# Mutating a helical minibinder against a bacterial CBS domain protein

The site on this bacterial CBS domain protein poses a mixed chemical problem. Nonpolar side chains lie beside exposed loop backbone, with arginines and an acidic loop nearby, so a binder has to cover greasy surface while accommodating polar and charged groups.

Target sequence: MDQLITLRTLPASALMQKDYHTIKGSSTVAEALQLMKKTGESGLVVEPRNEDDCYGIVTEKDILEKVIDPGEDLHRDPWNTPVFQIMSKPIISINPSMRIKYALRLMKRTNVRRLTVMEGNKVIGVLNMTDVLHAVEELPVHDDHIAL

Starting binder, 93 residues: MTLEEYKKEFKELEKEFEELDKLGKGDLETLQKMSENAMRQIHLLSDNLDLFTQYPDEYFKILAKIQRHINKFGSENEDKAVEAKEKFFKLLQ

This is the structural model for those sequences.
Amino acid sequence: MDQLITLRTLPASALMQKDYHTIKGSSTVAEALQLMKKTGESGLVVEPRNEDDCYGIVTEKDILEKVIDPGEDLHRDPWNTPVFQIMSKPIISINPSMRIKYALRLMKRTNVRRLTVMEGNKVIGVLNMTDVLHAVEELPVHDDHIAL
Amino acid sequence: MTLEEYKKEFKELEKEFEELDKLGKGDLETLQKMSENAMRQIHLLSDNLDLFTQYPDEYFKILAKIQRHINKFGSENEDKAVEAKEKFFKLLQ
């Protein structure tokens, strides 16, 4: 119990993924899929075009819903569709010192499973809900039953 | 409102925010004033979305600036930071 409370008070920087992957908005959806396959990541941070622009995010879900199976919407060709046409922008961000408790609250209220961690104008990591769950699973407890 | 009028008004909000941030007190009153300023930045954008259909690059520049401002107070007033970030994100959906 006390270890779970301690975990929730950790800063985002303690649990964030530092080896996240980025892609340019001008890259094709096919290139994004290749990078996701190579890295095992389901989402990529999309680089700003310049220092006056913000970061975006593109996910496997975005590609499935907007390119692969758009239903009645415009069909797009993955080899010729740039990421910026289907990405989400801006990505939701937090500072590195925001405690996990509040980061999780933000994820719940905005219905997102990941937040970028930014210091100044630069993304320094990504906090995924799965990274928090993994940290809970590694807590030294006598049984595996942990409520969040 | 014109783009130049918007930029002037936004610059005044930025100046105020930066002055509060430079005080560096971290006290509740200062953090509340910074939060109120951030909400004014968000509302100024939401009230003028039609303007930015003509200026998409300026739109993204404003978004980036607001995002950076609301990230500055998240470590000291996390409840207000969550509120501002939630409002900002939902505005853009």
């Amino acid at each position: 119990m006390d270890q779970l409370i301690t975990l929730r008070t950790l800063p985002a920087s303690a649990l964030m993924q530092k080896d996240y992957h980025t892609i340019k908005g001008s890259s094709t959806v096919a290139e994004a899929l290749q990078l996701m396959k190579k890295t095992g990541e389901s989402g990529l941070v999309v680089e700003p075009r310049n220092e006056d622009d913000c970061y975006g995010i593109v996910t496997e879900k975005d590609i499935l819903e907007k390119v692969i199976d758009p239903g009645e919407d415009l069909h797009r060709d993955p080899w010729n569709t740039p990421v910026f046409q289907i990405m989400s922008k801006p990505i939701i961000s937090i500072n590195p010192s925001m405690r996990i408790k509040y980061a999780l609250r933000l994820m719940k209220r905005t219905n997102v499973r990941r937040l970028t961690v930014m210091e100044g104008n630069k993304v320094i990591g990504v906090l995924n809900m799965t990274d928090v769950l993994h940290a809970v699973e590694e807590l030294p407890v006598h049984d595996d039953h942990i409520a969040l | 409102m014109t783009l130049e009028e918007y930029k002037k008004e936004f610059k005044e909000l930025e100046k105020e925010f930066e002055e509060l941030d430079k005080l560096g007190k971290g006290d509740l009153e200062t953090l509340q004033k910074m939060s109120e300023n951030a909400m004014r930045q968000i509302h100024l954008l939401s009230d003028n979305l039609d303007l930015f259909t003509q200026y998409p690059d300026e739109y993204f520049k404003i978004l980036a600036k607001i995002q950076r401002h609301i990230n500055k107070f998240g470590s000291e007033n996390e409840d207000k930071a969550v509120e501002a970030k939630e409002k900002f994100f939902k505005l853009l959906q």

All structures and outcomes described here were predicted by computation, and none was tested by experiment.

The starting binder used helix 3 to follow the target's loops, including P90 to N95, and helix 4 to face the target helix bearing Y102, R105, L106 and R109. Each trial mutated the best design so far. Residues belong to the binder unless assigned to the target.

## Trial 1: F to Y at position 60, Q to N at position 67

Y60 and N67 were predicted to destabilize the complex greatly. In helix 3, F60 had rested against target K89, while Q67 hydrogen-bonded to target S93 and the I91 backbone. A shorter amide might not reach both partners, but the variant could not be placed reliably.

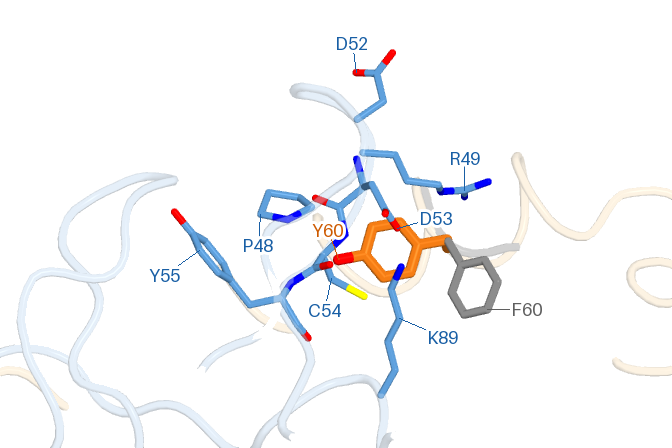
F to Y at position 60, overlaid on the earlier pose near target C54 and K89, with the old side chain gray, the new one orange and target residues blue. The close-ups each come from a single predicted structure, whose polar contacts are dashed; some don't hold up in repeat predictions, and the text doesn't count them.

## Trial 2: E to M at position 78, K to F at position 85

Strong destabilization was predicted for M78 with F85. In helix 4, E78 had formed a salt bridge with target R99, and K85 had lain against target I94, M98 and L106. The new binding geometry was uncertain, leaving lost charge pairing and the rigid ring as possible causes.

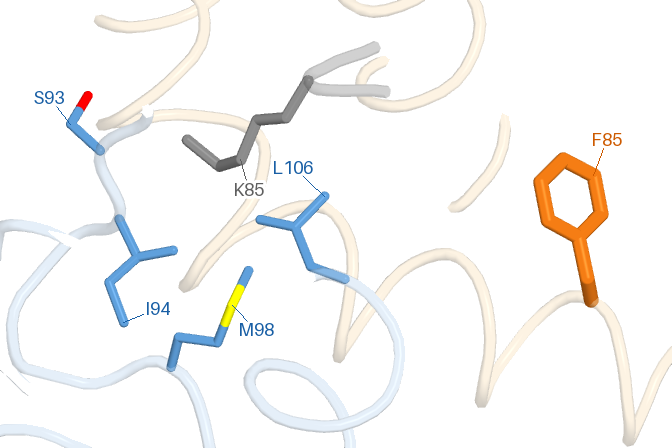
K to F at position 85, overlaid on the earlier pose near target I94, M98 and L106.

## Trial 3: F to Y at position 60, S to G at position 75

Y60 and G75 left predicted stability essentially unchanged and were not kept. Tyrosine preserved the contact with target K89, whereas glycine gave up a hydrogen bond to target S97. N71 and K85 each lost a hydrogen bond too, suggesting some tolerance in this polar network.

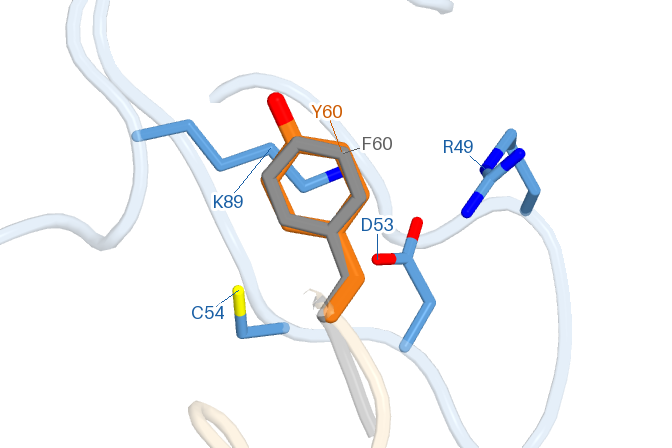
F to Y at position 60, near target C54 and K89.

## Trial 4: A to R at position 64, D to A at position 79

Predicted stability hardly moved with R64 and A79, so the starting design stayed. A64 had touched target C54; arginine reached target E51, D52 and N121, hydrogen-bonding to the E51 backbone. Losses may have offset this gain: the salt bridges from D79 to target R105 and from K61 to target D52 disappeared, as did R68's hold on target N121.

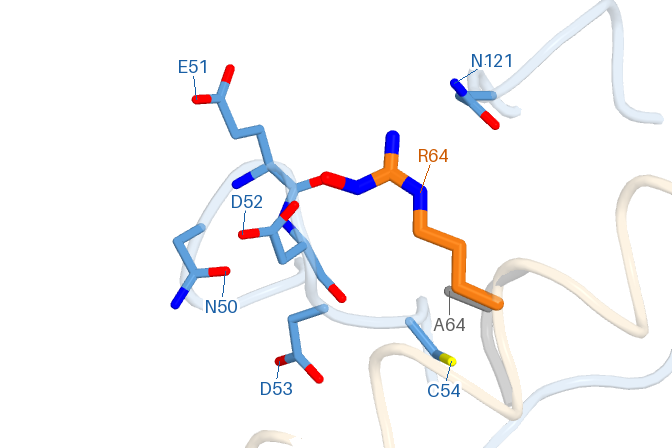
A to R at position 64, near target E51, D52 and N121.

## Trial 5: F to Q at positions 73 and 89

The two glutamines were predicted to destabilize the complex severely. F73 had only grazed target N95, but F89 had covered target I92, T110 and V112. No dependable arrangement emerged, perhaps because a flexible amide covers this largely nonpolar patch poorly.

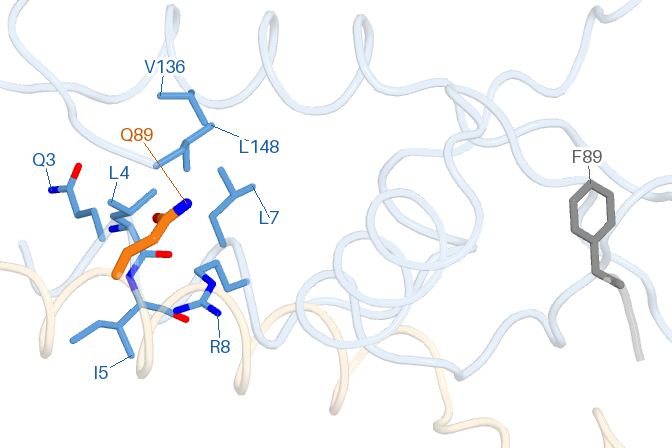
F to Q at position 89, overlaid on the earlier pose with target L4, I5 and L7.

## Trial 6: F to L at position 60, L to S at position 63, R to K at position 68

Together, L60, S63 and K68 sharply lowered predicted stability. The original residues had met target K89, P90 and N121, respectively. Smaller side chains plausibly thinned the packing along helix 3, although the variant's placement was unresolved.

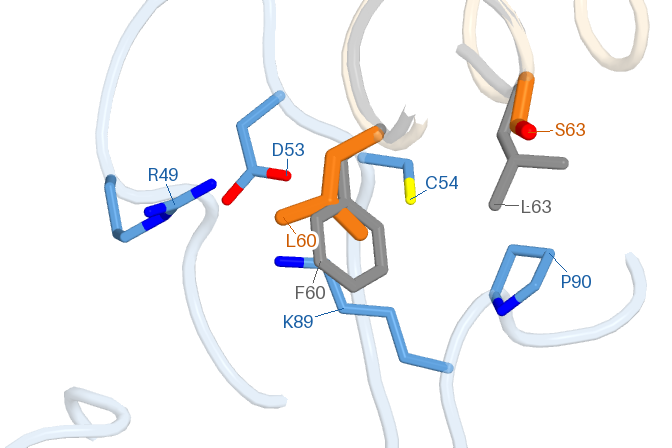
F to L at position 60 and L to S at position 63, overlaid on the earlier pose near target K89 and P90.

## Trial 7: E to Y at position 78, D to Y at position 79

Paired tyrosines were predicted to destabilize the complex greatly. E78 and D79 had formed salt bridges with target R99 and R105. The new contacts were undetermined, but neutral rings cannot supply that charge complementarity.

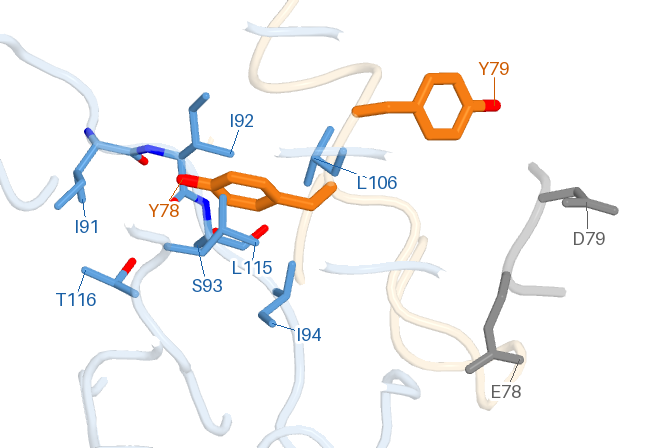
E to Y at position 78 and D to Y at position 79, overlaid on the earlier pose with target I92, I94 and L106.

## Trial 8: R to K at position 68, S to K at position 75, F to Y at position 88

A large predicted destabilization followed from K68, K75 and Y88. R68 and S75 had hydrogen-bonded to target N121 and S97, and F88 had touched target P90. Without a trustworthy pose, the contacts could not identify the cause.

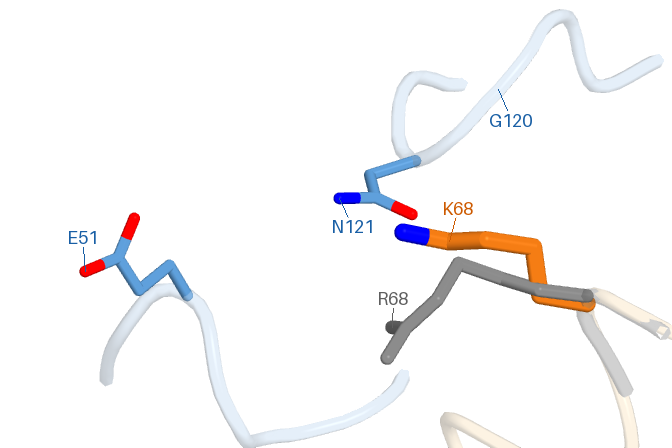
R to K at position 68, overlaid on the earlier pose near target E51 and N121.

## Trial 9: R to K at position 68, N to Q at position 71

K68 with Q71 was predicted to destabilize the complex. Q71 retained hydrogen bonds to target S93 and N95 and added one to the target I94 backbone. However, K68 let go of target N121, and K61 lost its salt bridge. Lysine may lack the reach and hydrogen-bonding versatility that arginine offered here.

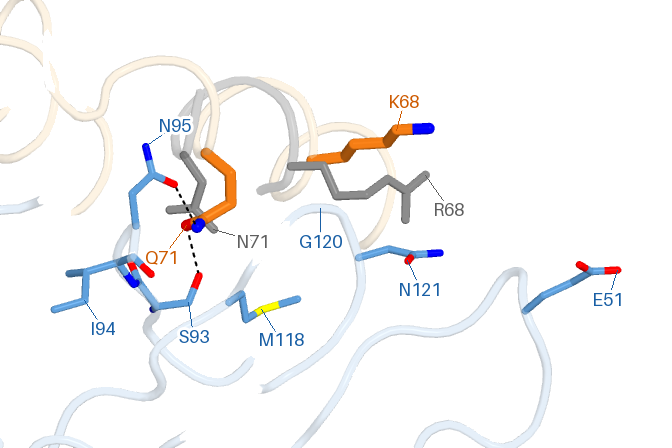
R to K at position 68 and N to Q at position 71, near target S93, I94 and N121.

## Trial 10: L to M at position 63, D to L at position 79

With M63 and L79, the modelled complex was much less stable. L63 had leaned on target P90, and D79 had paired with target R105; their replacements could not be located with confidence. Losing that salt bridge was tolerated in trial 4, so leucine's bulk or methionine's fit may have mattered more.

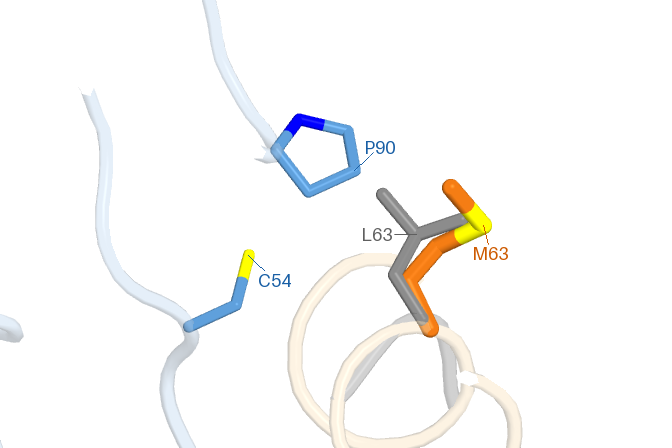
L to M at position 63, overlaid on the earlier pose near target C54 and P90.

## Trial 11: K to L at position 85, F to H at position 89

L85 and H89 were predicted to stabilize the complex greatly, and both were carried forward. Leucine kept lysine's contact with target L106 but gave up target I94, M98 and a hydrogen bond to the S93 backbone. Histidine still covered target I92 and T110, though no longer V112.

Elsewhere, F60 gained target C54, and Q67 and N71 switched their hydrogen bonds with target S93 to its backbone, while N71 lost one to target N95. Leucine may have avoided burying a charge among nonpolar residues, and histidine's polar ring may suit the neighboring threonine. Neither mutation was tested alone.

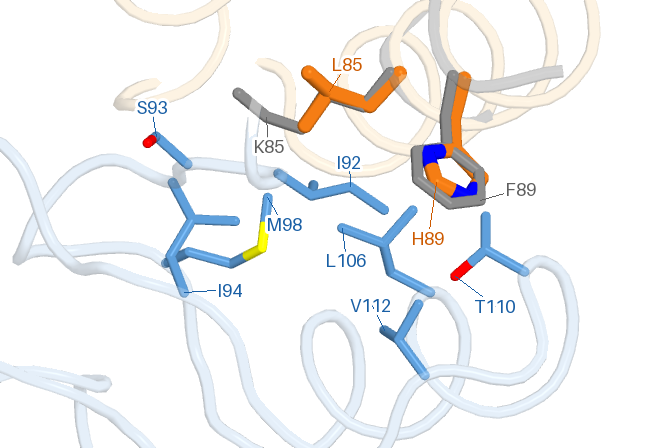
K to L at position 85 and F to H at position 89, near target I92, L106 and T110.

## Trial 12: Q to N at position 67, L to F at position 92

Relative to the new best design so far, N67 and F92 were predicted to be strongly destabilizing. F92 touched target P90 as leucine had. N67 exchanged hydrogen bonds to the backbone of target I91 and S93 for one to the S93 side chain, and K90 lost its bond to the target R109 backbone. Asparagine was perhaps too short, as suspected in trial 1.

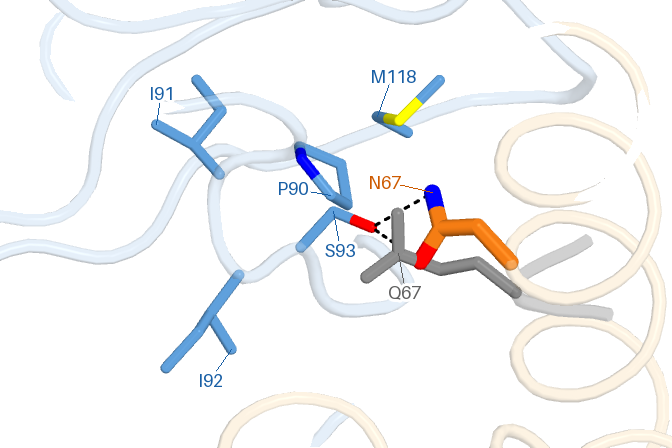
Q to N at position 67, near target I91 and S93.

## Trial 13: Q to F at position 67, G to Y at position 74, H to Q at position 89

Predicted stability fell steeply with F67, Y74 and Q89, and no reliable binding mode was found. Phenylalanine cannot reproduce Q67's hydrogen bonds to the target backbone. Tyrosine added bulk where glycine had skimmed target N95, and glutamine removed the ring over target I92. Any of these could have contributed.

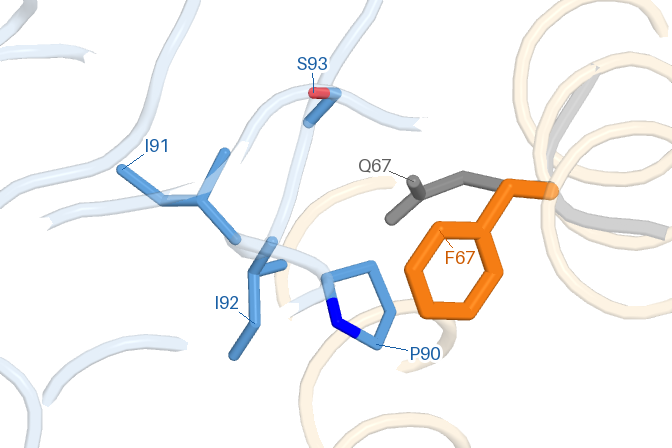
Q to F at position 67, overlaid on the earlier pose near target I91 and S93.

## Trial 14: Q to H at position 67, D to K at position 79

H67 and K79 were predicted to destabilize the complex severely. Histidine may have missed the backbone of target I91 and S93, while lysine could repel target R105, the former partner of D79. The structure was too uncertain to confirm either idea.

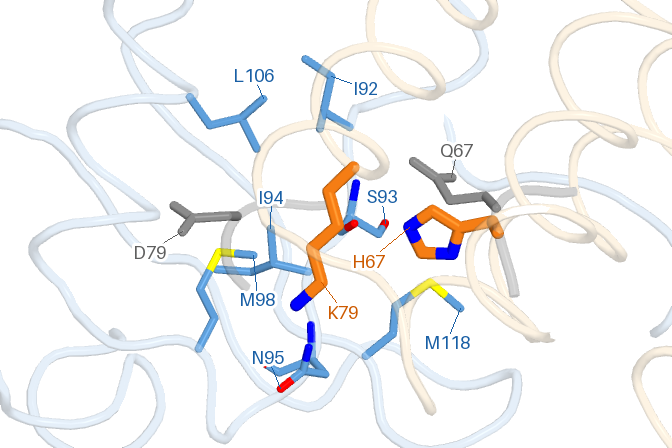
Q to H at position 67 and D to K at position 79, overlaid on the earlier pose with target S93 and L106.

## Trial 15: F to Y at positions 60 and 88, L to F at position 92

Y60, Y88 and F92 were predicted to stabilize the complex and were all adopted. Y60 stayed against target C54 and K89, and F92 against target P90. Y88 brushed that proline, where F88 no longer had a steady contact. L85 gained target I92, Q67 lost its bond to target I91, and N71's hydrogen bonds rearranged.

Aromatic rings often sit well against proline, which may have helped. Each mutation had appeared earlier in a rejected combination, so the benefit probably depended on context.

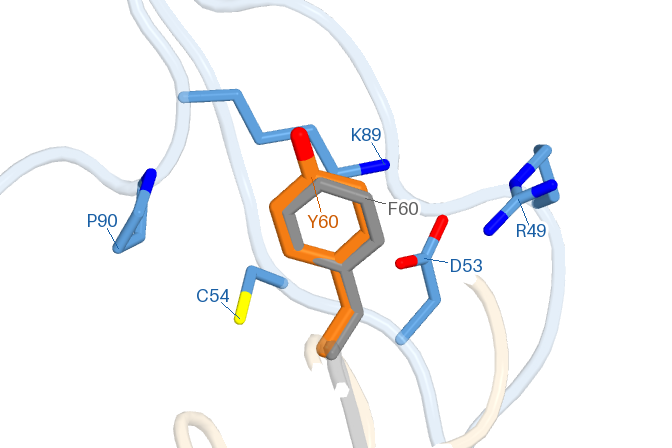
F to Y at position 60, near target C54, K89 and P90.

## Trial 16: Y to F at position 60, H to F at position 89

Restoring both phenylalanines was predicted to destabilize the complex greatly. Y60 had contacted target C54 and K89, and H89 target I92 and T110. Polar groups on these rings may help to orient the binder, but the variant's position was too doubtful to show how.

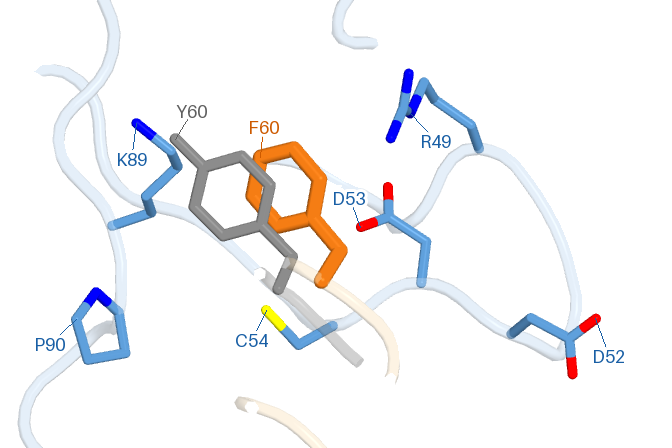
Y to F at position 60, near target D53, C54 and K89.

## Trial 17: N to Q at position 71, E to K at position 78, V to K at position 82

Q71, K78 and K82 brought a large predicted loss of stability, with no well-defined pose. N71 had lain along target I94 and N95, E78 had paired with target R99, and V82 had nestled among target Y102, R105, L106 and R109. Two lysines facing this arginine-rich surface probably introduced repulsion.

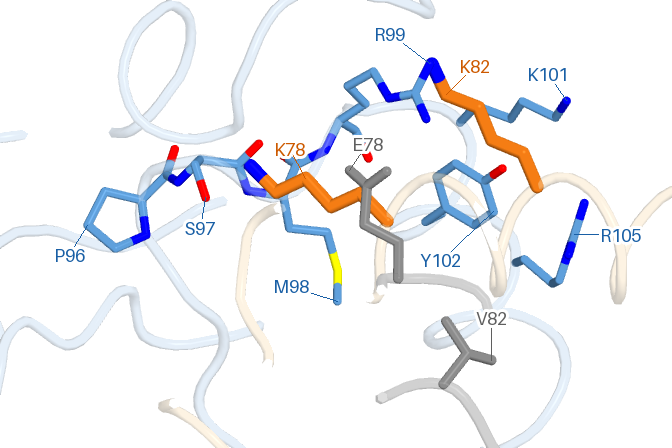
E to K at position 78 and V to K at position 82, overlaid on the earlier pose near target R99, Y102 and R105.

## Trial 18: R to K at position 68, F to L at position 92

K68 with L92 was predicted to destabilize the complex strongly. Leucine still met target P90, but lysine scarcely reached target N121. The binder shifted, losing Y60's contact with target C54, K61's salt bridge to target D52 and Q67's bond to target S93. Either mutation could have prompted the movement.

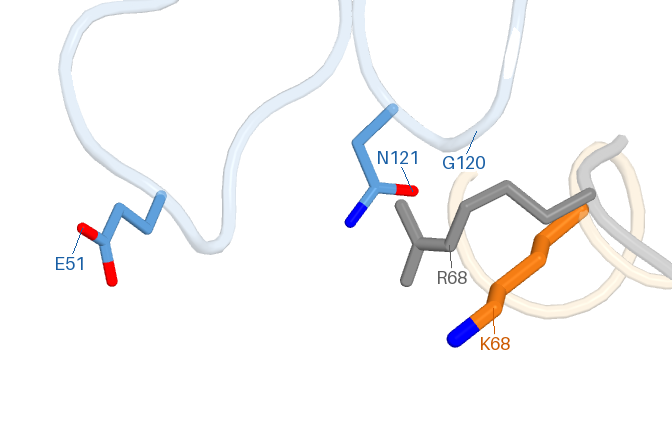
R to K at position 68, near target E51, G120 and N121.

## The resulting design and the target's preferences

The best design overall came from trial 15. It carried L85 and H89 from trial 11, plus Y60, Y88 and F92. Its interface was modelled with confidence, and its complex was predicted to be far more stable than the starting one.

Final sequence: MTLEEYKKEFKELEKEFEELDKLGKGDLETLQKMSENAMRQIHLLSDNLDLFTQYPDEYYKILAKIQRHINKFGSENEDKAVEALEKYHKLFQ

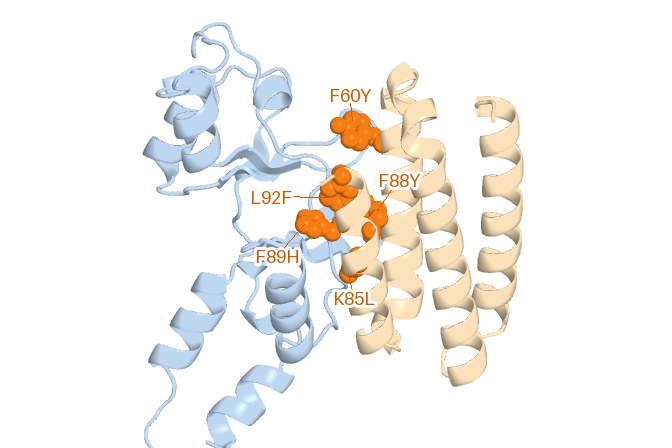
The whole final complex, with the target pale blue, the binder pale orange and side chains that differ from the start as orange spheres.

On helix 4, the predictions favored small to medium nonpolar residues, V82 and L85, against target L106, with H89 over target I92 and T110. Acidic E78, D79 and E86 complemented target R99, R105 and R109, although D79 appeared replaceable in one combination. Around target K89 and P90, the favored set was Y60, L63, Y88 and F92. Along the target's loops, helix 3 did best with the amides Q67 and N71, arginine at position 68, and D57 and K61 paired with target R49 and D52.

The predictions disfavored combinations that put lysine opposite the target's arginines or at position 68, replaced Q67 or E78, or removed the ring at position 89. Because every trial combined mutations, these preferences are firmer for sets of residues than for any single position.